The target was a type II 3-dehydroquinate dehydratase from Lachnospiraceae.

Target sequence (residues cited without a prefix): MSKFLMLHGYGHDMMGKNPNGKHGSTTMEMLDDMLLKKAKELNVEVESFQNNDTKVVSDRIFSASAEFDGILFNPASWMDNGQDLCEALDKCTIPVLEIHLGNFNKKDTVTNVIAPHVTGILSGFGEQVYPLGLEVLNTYLKNR

Starting antibody Fv (heavy chain H: and light chain L:, each numbered sequentially): VH: QVQLQQSGPELVKPGASVKISCKASGYSFLFYAISWVKQRPGEGPEWIGRIEPYTGITSSTGKFKDKATLTADKSSNTAYIHLSSLTSEDSAVYFCARDGYTRSFAYWGQGTTLTVSS VL: DIQMTQSPASLSASVGEAVTITCRLSENVGKKLAWYQQKQGKSPQLLVYRASYLAEGVPSRFSGSGSGTQFSLKINSLQPEDFGTYYCQHYKGDTRTFGGGTKLEIK

Backbone model:
């Protein structure tokens, strides 16, 4: 049975707690529930992790290849300034799918410091990037 | 596979202290908390507290704050509970469990029987 | 502390029957509620996590439901091996509390 790590990004522990915020009322717990439902449908396991300290997250990424078959990663603002994570991502021996709810490439100036260090990117489909991303990773492992 | 192996049974006199170990294997020890649970004969489980091995941060009920001290040794993947000033009320089975964000206590140690005999 | 009221405290039922155990909490825990089975002399075993997801190896005759402050565990088509004690437990935040237990005896 394949095991996946959902790696939530900076500030996601507070997602949905400001109703005027970027993601409305969607909480990290609601996204975790969507992932658990999808994992059951796919007959896979998913575990979630969130921490705002790049040193902790880097250590989690370093440990992940021995425990998981793939990582689903929404870096949030680390897309702009997450250079501290890049070494851990480069040493990762399992696929990493970067996800974003919105299409960040619609902005005039886009920097994604994480992008060169991941297997692929899924963006622009709202909350559905979470269960869809899990399916993408599962399909990728099946066909490799 | 995940395993939590606890130290063996303890027979101690009132007023003594005891340290029970819980050795973890088969997973990334630093990233899952370890919870400790007390169960007296004929009673339900009672949560003592938990420790996060990465940070050393502990949480516990007020009932156990002066009774139990939780520690973890990162190098040996072992969590410990230290119980002090033992009385007959401390006689119980003590369990460790991996305390997961998603699945709660999916993995338990085998339990350690503590007998405090006056 | 979150108070947890588990009912019934004891239950006797025949093989093949369905039973339901309930857990009420003094506080909203969202979906952070687990159910355990404990055989005499053994460690508790996880049956249900996140209110409704079965742990690995748990038979499909078990089901969990609920959210917030009220939760249920149902056992359909009761089997002889289901004898034991059942506990609910919340795991919201960094504290945990167990329910008082339900002792299930099979006729």
């Amino acid at each position: 049975m394949s095991k996946f790590l959902m790696l939530h990004g900076y500030g996601h522990d507070m997602m949905g707690k400001n109703p005027n915020g970027k993601h409305g009322s969607t909480t990290m717990e609601m996204l975790d529930d969507m992932l658990l439902k999808k994992a059951k449908e796919l007959n896979v396991e998913v575990e979630s992790f969130q921490n705002n300290d790049t040193k902790v997250v880097s250590d989690r990424i370093f440990s992940a290849s021995a425990e998981f078959d793939g990582i689903l990663f929404n870096p949030a603002s680390w897309m702009d300034n997450g250079q501290d994570l890049c070494e851990a991502l480069d040493k990762c021996t399992i696929p990493v799918l970067e996800i974003h709810l919105g299409n960040f490439n619609k902005k005039d100036t886009v920097t994604n410091v994480i992008a060169p260090h991941v297997t692929g990117i899924l963006s622009g489909f709202g909350e559905q990037v979470y269960p869809l991303g899990l399916e993408v990773l599962n399909t990728y492992l099946k066909n490799r | 596979q995940v395993q939590l192996q606890q130290s063996g049974p303890e027979l101690v006199k009132p007023g003594a202290s005891v340290k029970i170990s819980c050795k973890a294997s088969g997973y990334s020890f630093l990233f899952y908390a370890i919870s400790w649970v007390k169960q007296r004969p004929g009673e339900g489980p009672e949560w003592i507290g938990r420790i996060e091995p990465y940070t050393g941060i502990t949480s516990s009920t007020g009932k156990f704050k002066d009774k139990a001290t939780l520690t973890a040794d990162k190098s040996s993947n072992t969590a410990y509970i230290h119980l002090s000033s033992l009385t007959s009320e401390d006689s119980a089975v003590y369990f460790c469990a991996r305390d997961g964000y998603t699945r709660s206590f999916a993995y338990w140690g085998q339990g350690t029987t503590l007998t405090v005999s006056s | 502390d979150i108070q947890m009221t588990q009912s019934p405290a004891s239950l006797s039922a025949s093989v093949g029957e369905a039973v339901t155990i309930t857990c009420r909490l003094s506080e909203n825990v969202g979906k952070k509620l687990a159910w355990y089975q404990q055989k005499q002399g053994k460690s508790p075993q996880l049956l249900v996590y996140r209110a409704s997801y079965l742990a690995e190896g748990v038979p499909s005759r078990f089901s969990g439901s609920g959210s917030g402050t009220q939760f249920s565990l149902k056992i359909n088509s009761l089997q002889p091996e289901d004898f034991g004690t059942y506990y609910c437990q919340h795991y919201k935040g960094d504290t945990r509390t167990f329910g008082g237990g339900t002792k299930l005896e099979i006729k």

All structures and changes in binding described here were predicted by computation, not measured.

## Step 1: H:Phe31Val

H:Phe31Val replaced a CDR-H1 ring that lay against Phe49, Asp59, Arg60 and Ser63 of the target. The variant ranked far worse than the starting design, which remained the template, the best design so far. It could not be placed reliably on the target. Valine was probably too short to cover the surface that the ring had occupied.

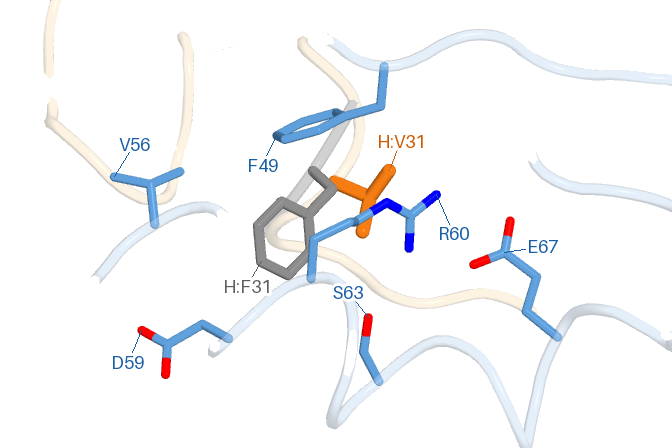
H:Phe31Val overlaid on the template pose, with the old side chain gray, the new one orange and target residues, including Phe49, Asp59, Arg60 and Ser63, blue. Dashes in these pictures mark polar contacts in a single prediction; a bond that most other predictions lack is treated as absent in the text.

## Step 2: L:Arg50Glu

In CDR-L2, L:Arg50Glu reversed the charge of a residue that formed a salt bridge with Asp33 and leaned on Leu36. This was predicted to weaken binding greatly. No dependable pose emerged, but a carboxylate facing Asp33 would plausibly have turned attraction into repulsion.

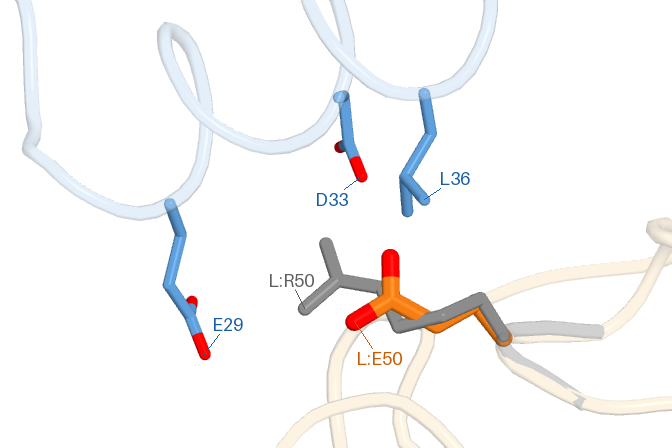
L:Arg50Glu overlaid on the template pose beside Glu29, Asp33 and Leu36.

## Step 3: H:Tyr54Phe + L:Lys32Met

This step combined H:Tyr54Phe + L:Lys32Met. The CDR-H2 tyrosine rested on Val56 and Asp59 and hydrogen-bonded to the latter, while the CDR-L1 lysine had no consistent partner. The modelled interaction became much weaker.

H:Phe54 retained only Val56, and L:Met32 just grazed Glu29. Losing the hydroxyl's bond to Asp59 was a likely cause, although removing a positive charge near Glu29 may also have mattered.

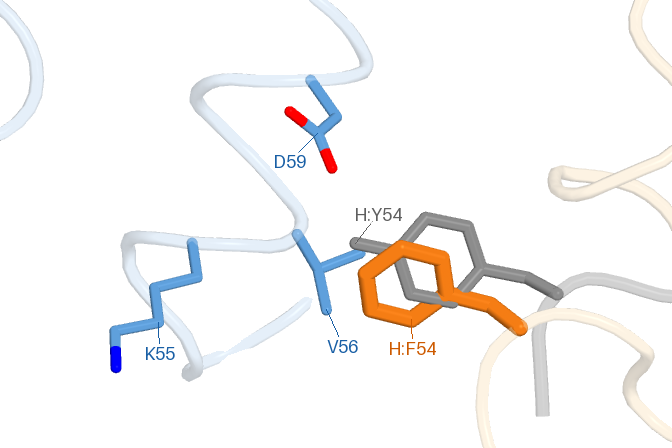
H:Tyr54Phe with Lys55, Val56 and Asp59.

## Step 4: H:Tyr32Arg

H:Tyr32Arg altered a CDR-H1 tyrosine that hydrogen-bonded to Arg60 and Glu67 and also lay against Glu67. The design ranked worse. The arginine made salt bridges to Glu47 and Glu67, but it sat close to the positive Lys3 and Arg60, and H:Arg103 lost its own bridge to Glu47. Repulsion and competition for that glutamate apparently outweighed the new pairings.

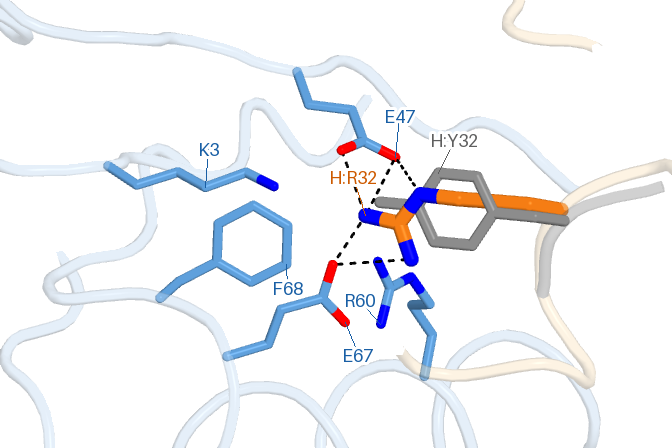
H:Tyr32Arg among Lys3, Glu47, Arg60 and Glu67.

## Step 5: H:Ser28Asn + L:Arg50Gln

H:Ser28Asn + L:Arg50Gln introduced two amides, one for the CDR-H1 serine that hydrogen-bonded to Glu67 and one for the arginine that met Asp33 and Leu36. The pair was expected to reduce affinity sharply. The binding geometry was left uncertain. A neutral glutamine could not have preserved the Asp33 salt bridge, but its effect was inseparable from that of the asparagine.

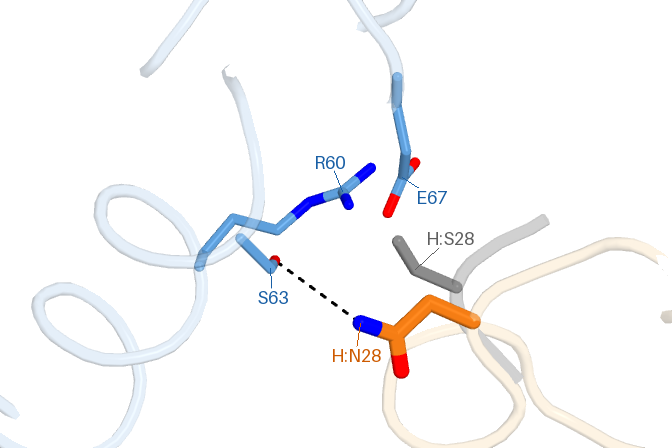
H:Ser28Asn near Arg60, Ser63 and Glu67.

## Step 6: H:Tyr101Arg + H:Thr102Lys

In CDR-H3, H:Tyr101Arg + H:Thr102Lys added two positive charges. The tyrosine had hydrogen-bonded to Asp32 and touched Ser48, and the threonine had hydrogen-bonded to Glu47 and touched Leu36. The result ranked far below the template, and no convincing complex was obtained. Despite the acidic residues nearby, two long cations next to H:Arg103 may have crowded the loop with charge or sat poorly against Leu36.

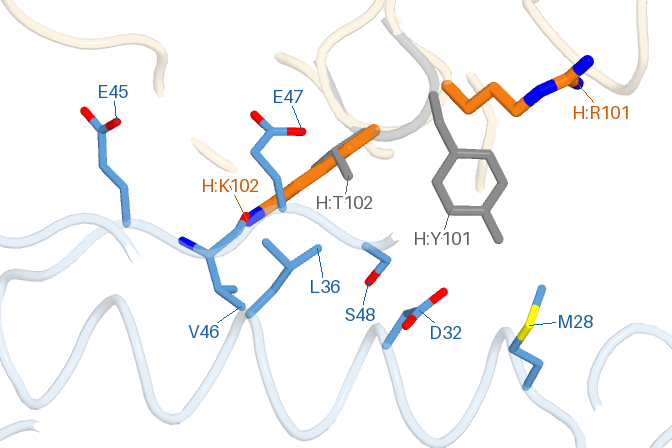
H:Tyr101Arg + H:Thr102Lys overlaid on the template pose near Asp32, Leu36, Glu47 and Ser48.

## Step 7: H:Phe31Ile

H:Phe31Ile offered a branched aliphatic side chain to Phe49, Asp59, Arg60 and Ser63, the phenylalanine's partners. Predicted binding fell steeply, and the antibody's placement was again unresolved. Together with the valine result, this suggested that hydrophobicity alone was insufficient and that the particular shape of the phenyl ring mattered.

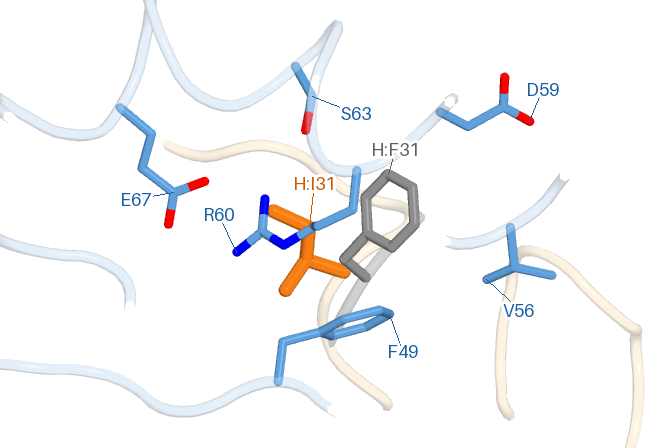
H:Phe31Ile overlaid on the template pose against Phe49, Asp59, Arg60 and Ser63.

## Step 8: H:Arg103Pro

H:Arg103Pro removed the CDR-H3 arginine that formed a salt bridge with Glu47. The modelled interaction weakened greatly. Proline made no lasting contact, and Glu47 instead took a hydrogen bond from H:Tyr32 and a salt bridge from H:Arg98. Those substitutes seemed inadequate, and proline may also have constrained the loop's backbone unfavorably.

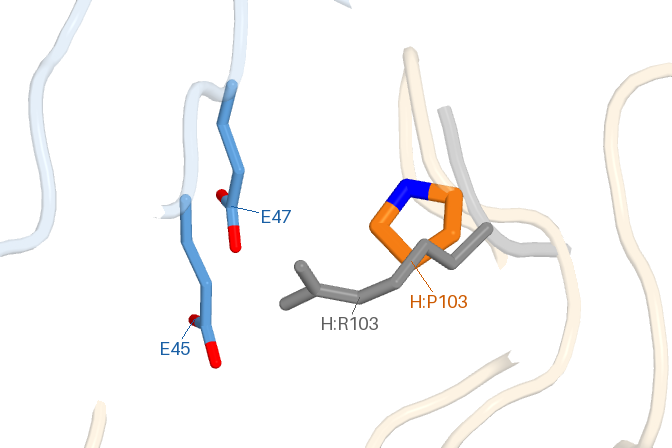
H:Arg103Pro beside Glu45 and Glu47.

## Step 9: H:Phe31Arg + H:Arg103Gly

H:Phe31Arg + H:Arg103Gly changed both the ring lying on Phe49, Asp59, Arg60 and Ser63 and the arginine paired with Glu47. This variant ranked far worse, leaving the starting design as the template. With no trustworthy pose, the cause could only be inferred: lost ring packing, a positive charge near Arg60 and the missing salt bridge could each have contributed.

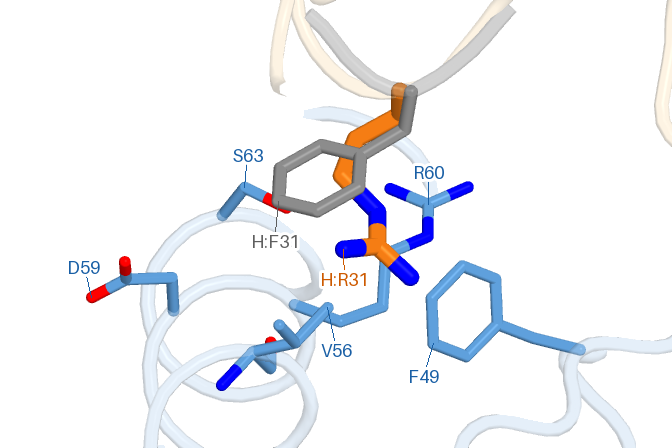
H:Phe31Arg overlaid on the template pose with Phe49, Asp59, Arg60 and Ser63.

## Step 10: L:Arg50His + L:Tyr53Phe

L:Arg50His + L:Tyr53Phe both fell in CDR-L2. The arginine had engaged Asp33 and Leu36, while the tyrosine lay along Leu36 and Lys37 and hydrogen-bonded to the Lys37 backbone. The pair was predicted to strengthen binding, and both mutations entered the template.

L:His50 hydrogen-bonded to Asp33 and rested against it and Leu36, while L:Phe53 spanned Leu36, Lys37 and Lys40. In the heavy chain, H:Tyr101 settled against Asp32, and H:Arg103 gained contact with Glu45 but lost its Glu47 bridge. Broader packing along the target helix probably compensated for the lost polar bonds, though neither mutation could be credited alone.

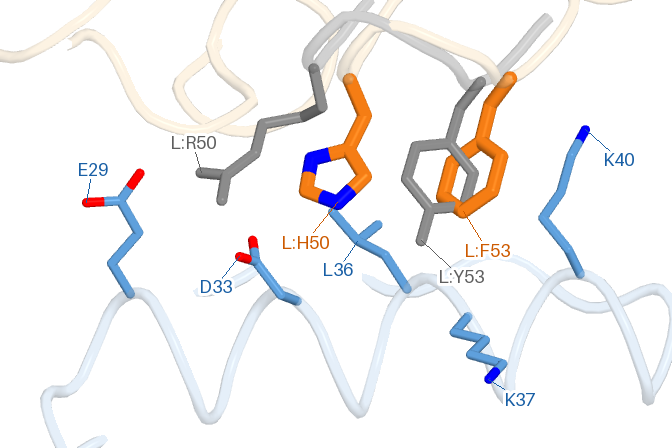
L:Arg50His + L:Tyr53Phe along Asp33, Leu36, Lys37 and Lys40.

## Step 11: H:Phe31Tyr

On the new template, H:Phe31Tyr added a hydroxyl to the ring contacting Phe49, Asp59, Arg60 and Ser63. It was expected to reduce affinity severely, and the complex could not be modelled with confidence. Aromaticity therefore seemed insufficient too. The site may have lacked room for the hydroxyl, or buried it without a suitable partner.

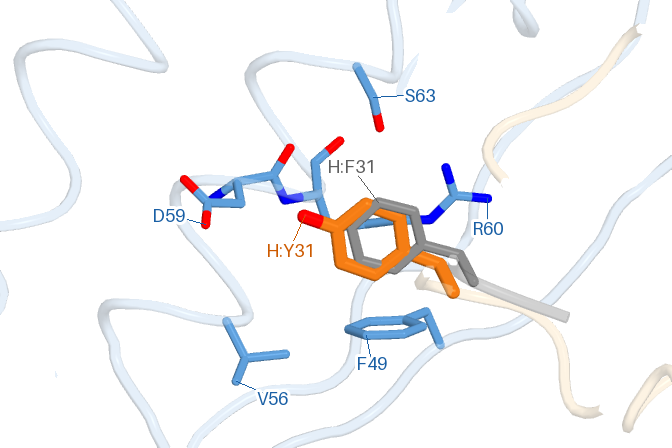
H:Phe31Tyr amid Phe49, Val56, Asp59, Arg60 and Ser63.

## Step 12: H:Thr102Ser + L:Phe53Tyr

H:Thr102Ser + L:Phe53Tyr took a methyl from the threonine that touched Leu36 and bonded to Glu47, and returned a hydroxyl to the ring on Leu36, Lys37 and Lys40. The design ranked much worse and gave no reliable pose. Both changes made the surroundings of Leu36 more polar, a possible explanation, but their separate effects remained unknown.

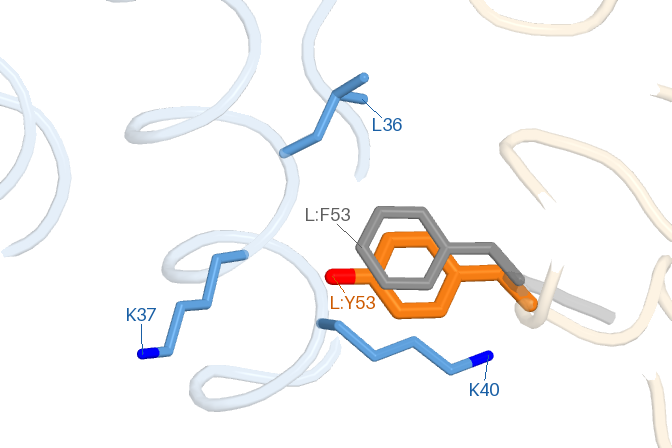
L:Phe53Tyr next to Leu36, Lys37 and Lys40.

## Step 13: H:Thr102Leu

H:Thr102Leu exchanged the same threonine, with its Leu36 contact and Glu47 hydrogen bond, for a larger nonpolar residue. The modelled interaction grew stronger, and this design became the template.

The leucine reached Asp32, Leu36, Val46 and Glu47, and H:Arg103 recovered its salt bridge to Glu47. Meanwhile H:Tyr101 let go of Asp32, and H:Tyr32 lost a contact with Glu47. Filling the space between the target's helix and strand, together with the restored bridge, was probably worth more than the contacts surrendered.

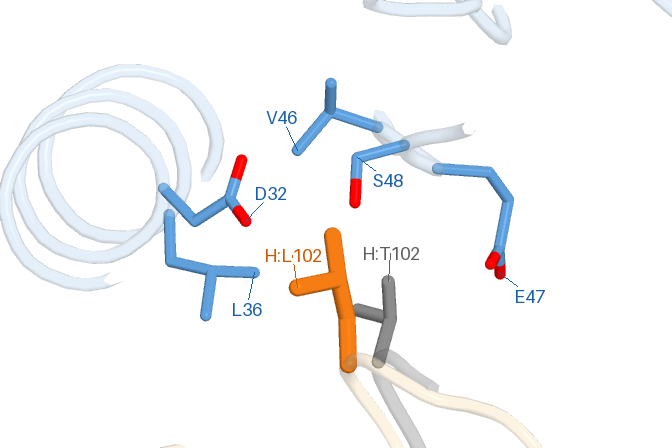
H:Thr102Leu with Asp32, Leu36, Val46 and Glu47.

## Step 14: L:His50Arg

L:His50Arg restored the original residue in place of a histidine that hydrogen-bonded to Asp33 and touched both Asp33 and Leu36. The reversion was expected to enhance affinity and was carried forward.

The Asp33 salt bridge returned, H:Tyr101 hydrogen-bonded to Glu29, and the framework residue L:Tyr49 met Leu36. L:Phe53 traded Lys40 for Asp33, and H:Leu102 lost Val46. A full positive charge seemed to suit Asp33 best. This hinted that L:Phe53 had driven the gain in step 10, although the background had since changed.

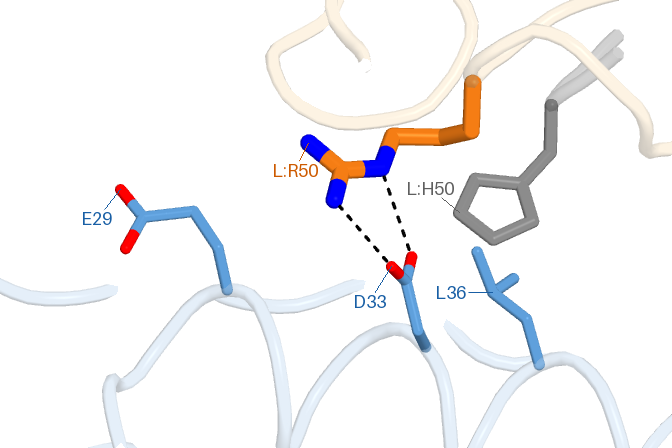
L:His50Arg facing Glu29, Asp33 and Leu36.

## Step 15: H:Ile57Ser + H:Leu102Ile

H:Ile57Ser + H:Leu102Ile changed a CDR-H2 residue with no persistent target contact and the leucine lying on Asp32, Leu36 and Glu47. Predicted binding was essentially unchanged, so the template was kept. H:Ser57 likewise found no regular partner, while H:Ile102 retained Asp32 and Leu36 and touched Ser48 instead of Glu47. Either aliphatic isomer appeared acceptable, unless the two mutations had offset each other.

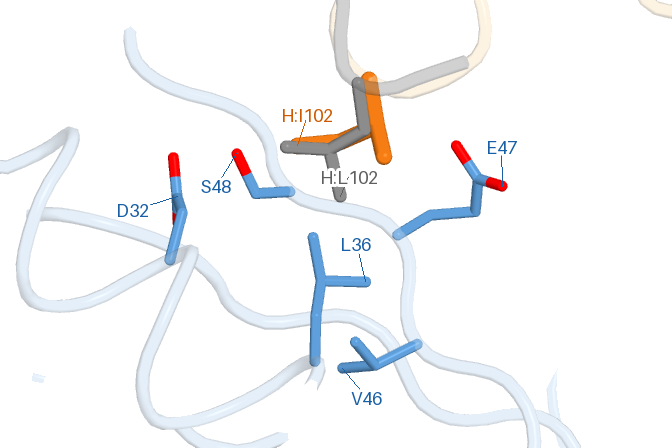
H:Leu102Ile among Asp32, Leu36, Glu47 and Ser48.

## The best design and what the predictions favored

The best design came from step 14. It differed from the start by H:Thr102Leu + L:Tyr53Phe, ranked far better and had a confidently modelled interface.

Final sequence: VH: QVQLQQSGPELVKPGASVKISCKASGYSFLFYAISWVKQRPGEGPEWIGRIEPYTGITSSTGKFKDKATLTADKSSNTAYIHLSSLTSEDSAVYFCARDGYLRSFAYWGQGTTLTVSS VL: DIQMTQSPASLSASVGEAVTITCRLSENVGKKLAWYQQKQGKSPQLLVYRASFLAEGVPSRFSGSGSGTQFSLKINSLQPEDFGTYYCQHYKGDTRTFGGGTKLEIK

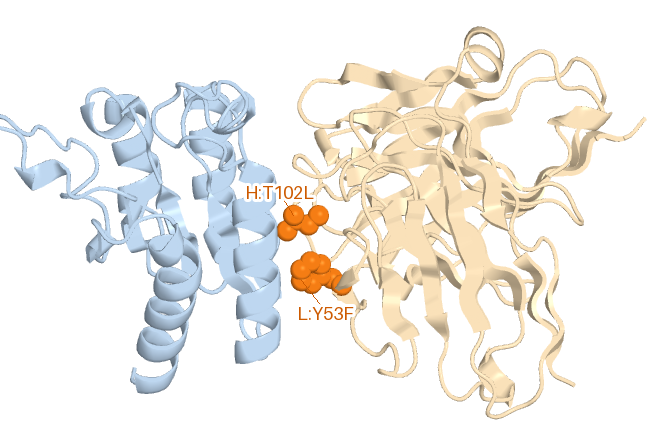
The final complex, with the target pale blue, the antibody pale orange and the side chains changed by H:Thr102Leu + L:Tyr53Phe as orange spheres.

Against Phe49 and the helix bearing Asp59, Arg60 and Ser63, the predictions favored H:Phe31 over every replacement tried. Around it, the best design kept hydroxyls on H:Ser28, H:Tyr32 and H:Tyr54 for hydrogen bonds to Glu67, Arg60 and Asp59. Around Leu36, the predictions favored nonpolar bulk, supplied by H:Leu102 or an isoleucine there, and probably by L:Phe53. They favored positive charge where it had a specific acidic partner, with L:Arg50 on Asp33 and H:Arg103 on Glu47.

They argued against shrinking H:Phe31 or adding a hydroxyl to it, placing an acid opposite Asp33, putting a cation beside Lys3 and Arg60, and replacing H:Arg103 with proline. On the evidence of paired mutations, it also seemed best to avoid loading CDR-H3 with extra positive charge or making the surroundings of Leu36 more polar.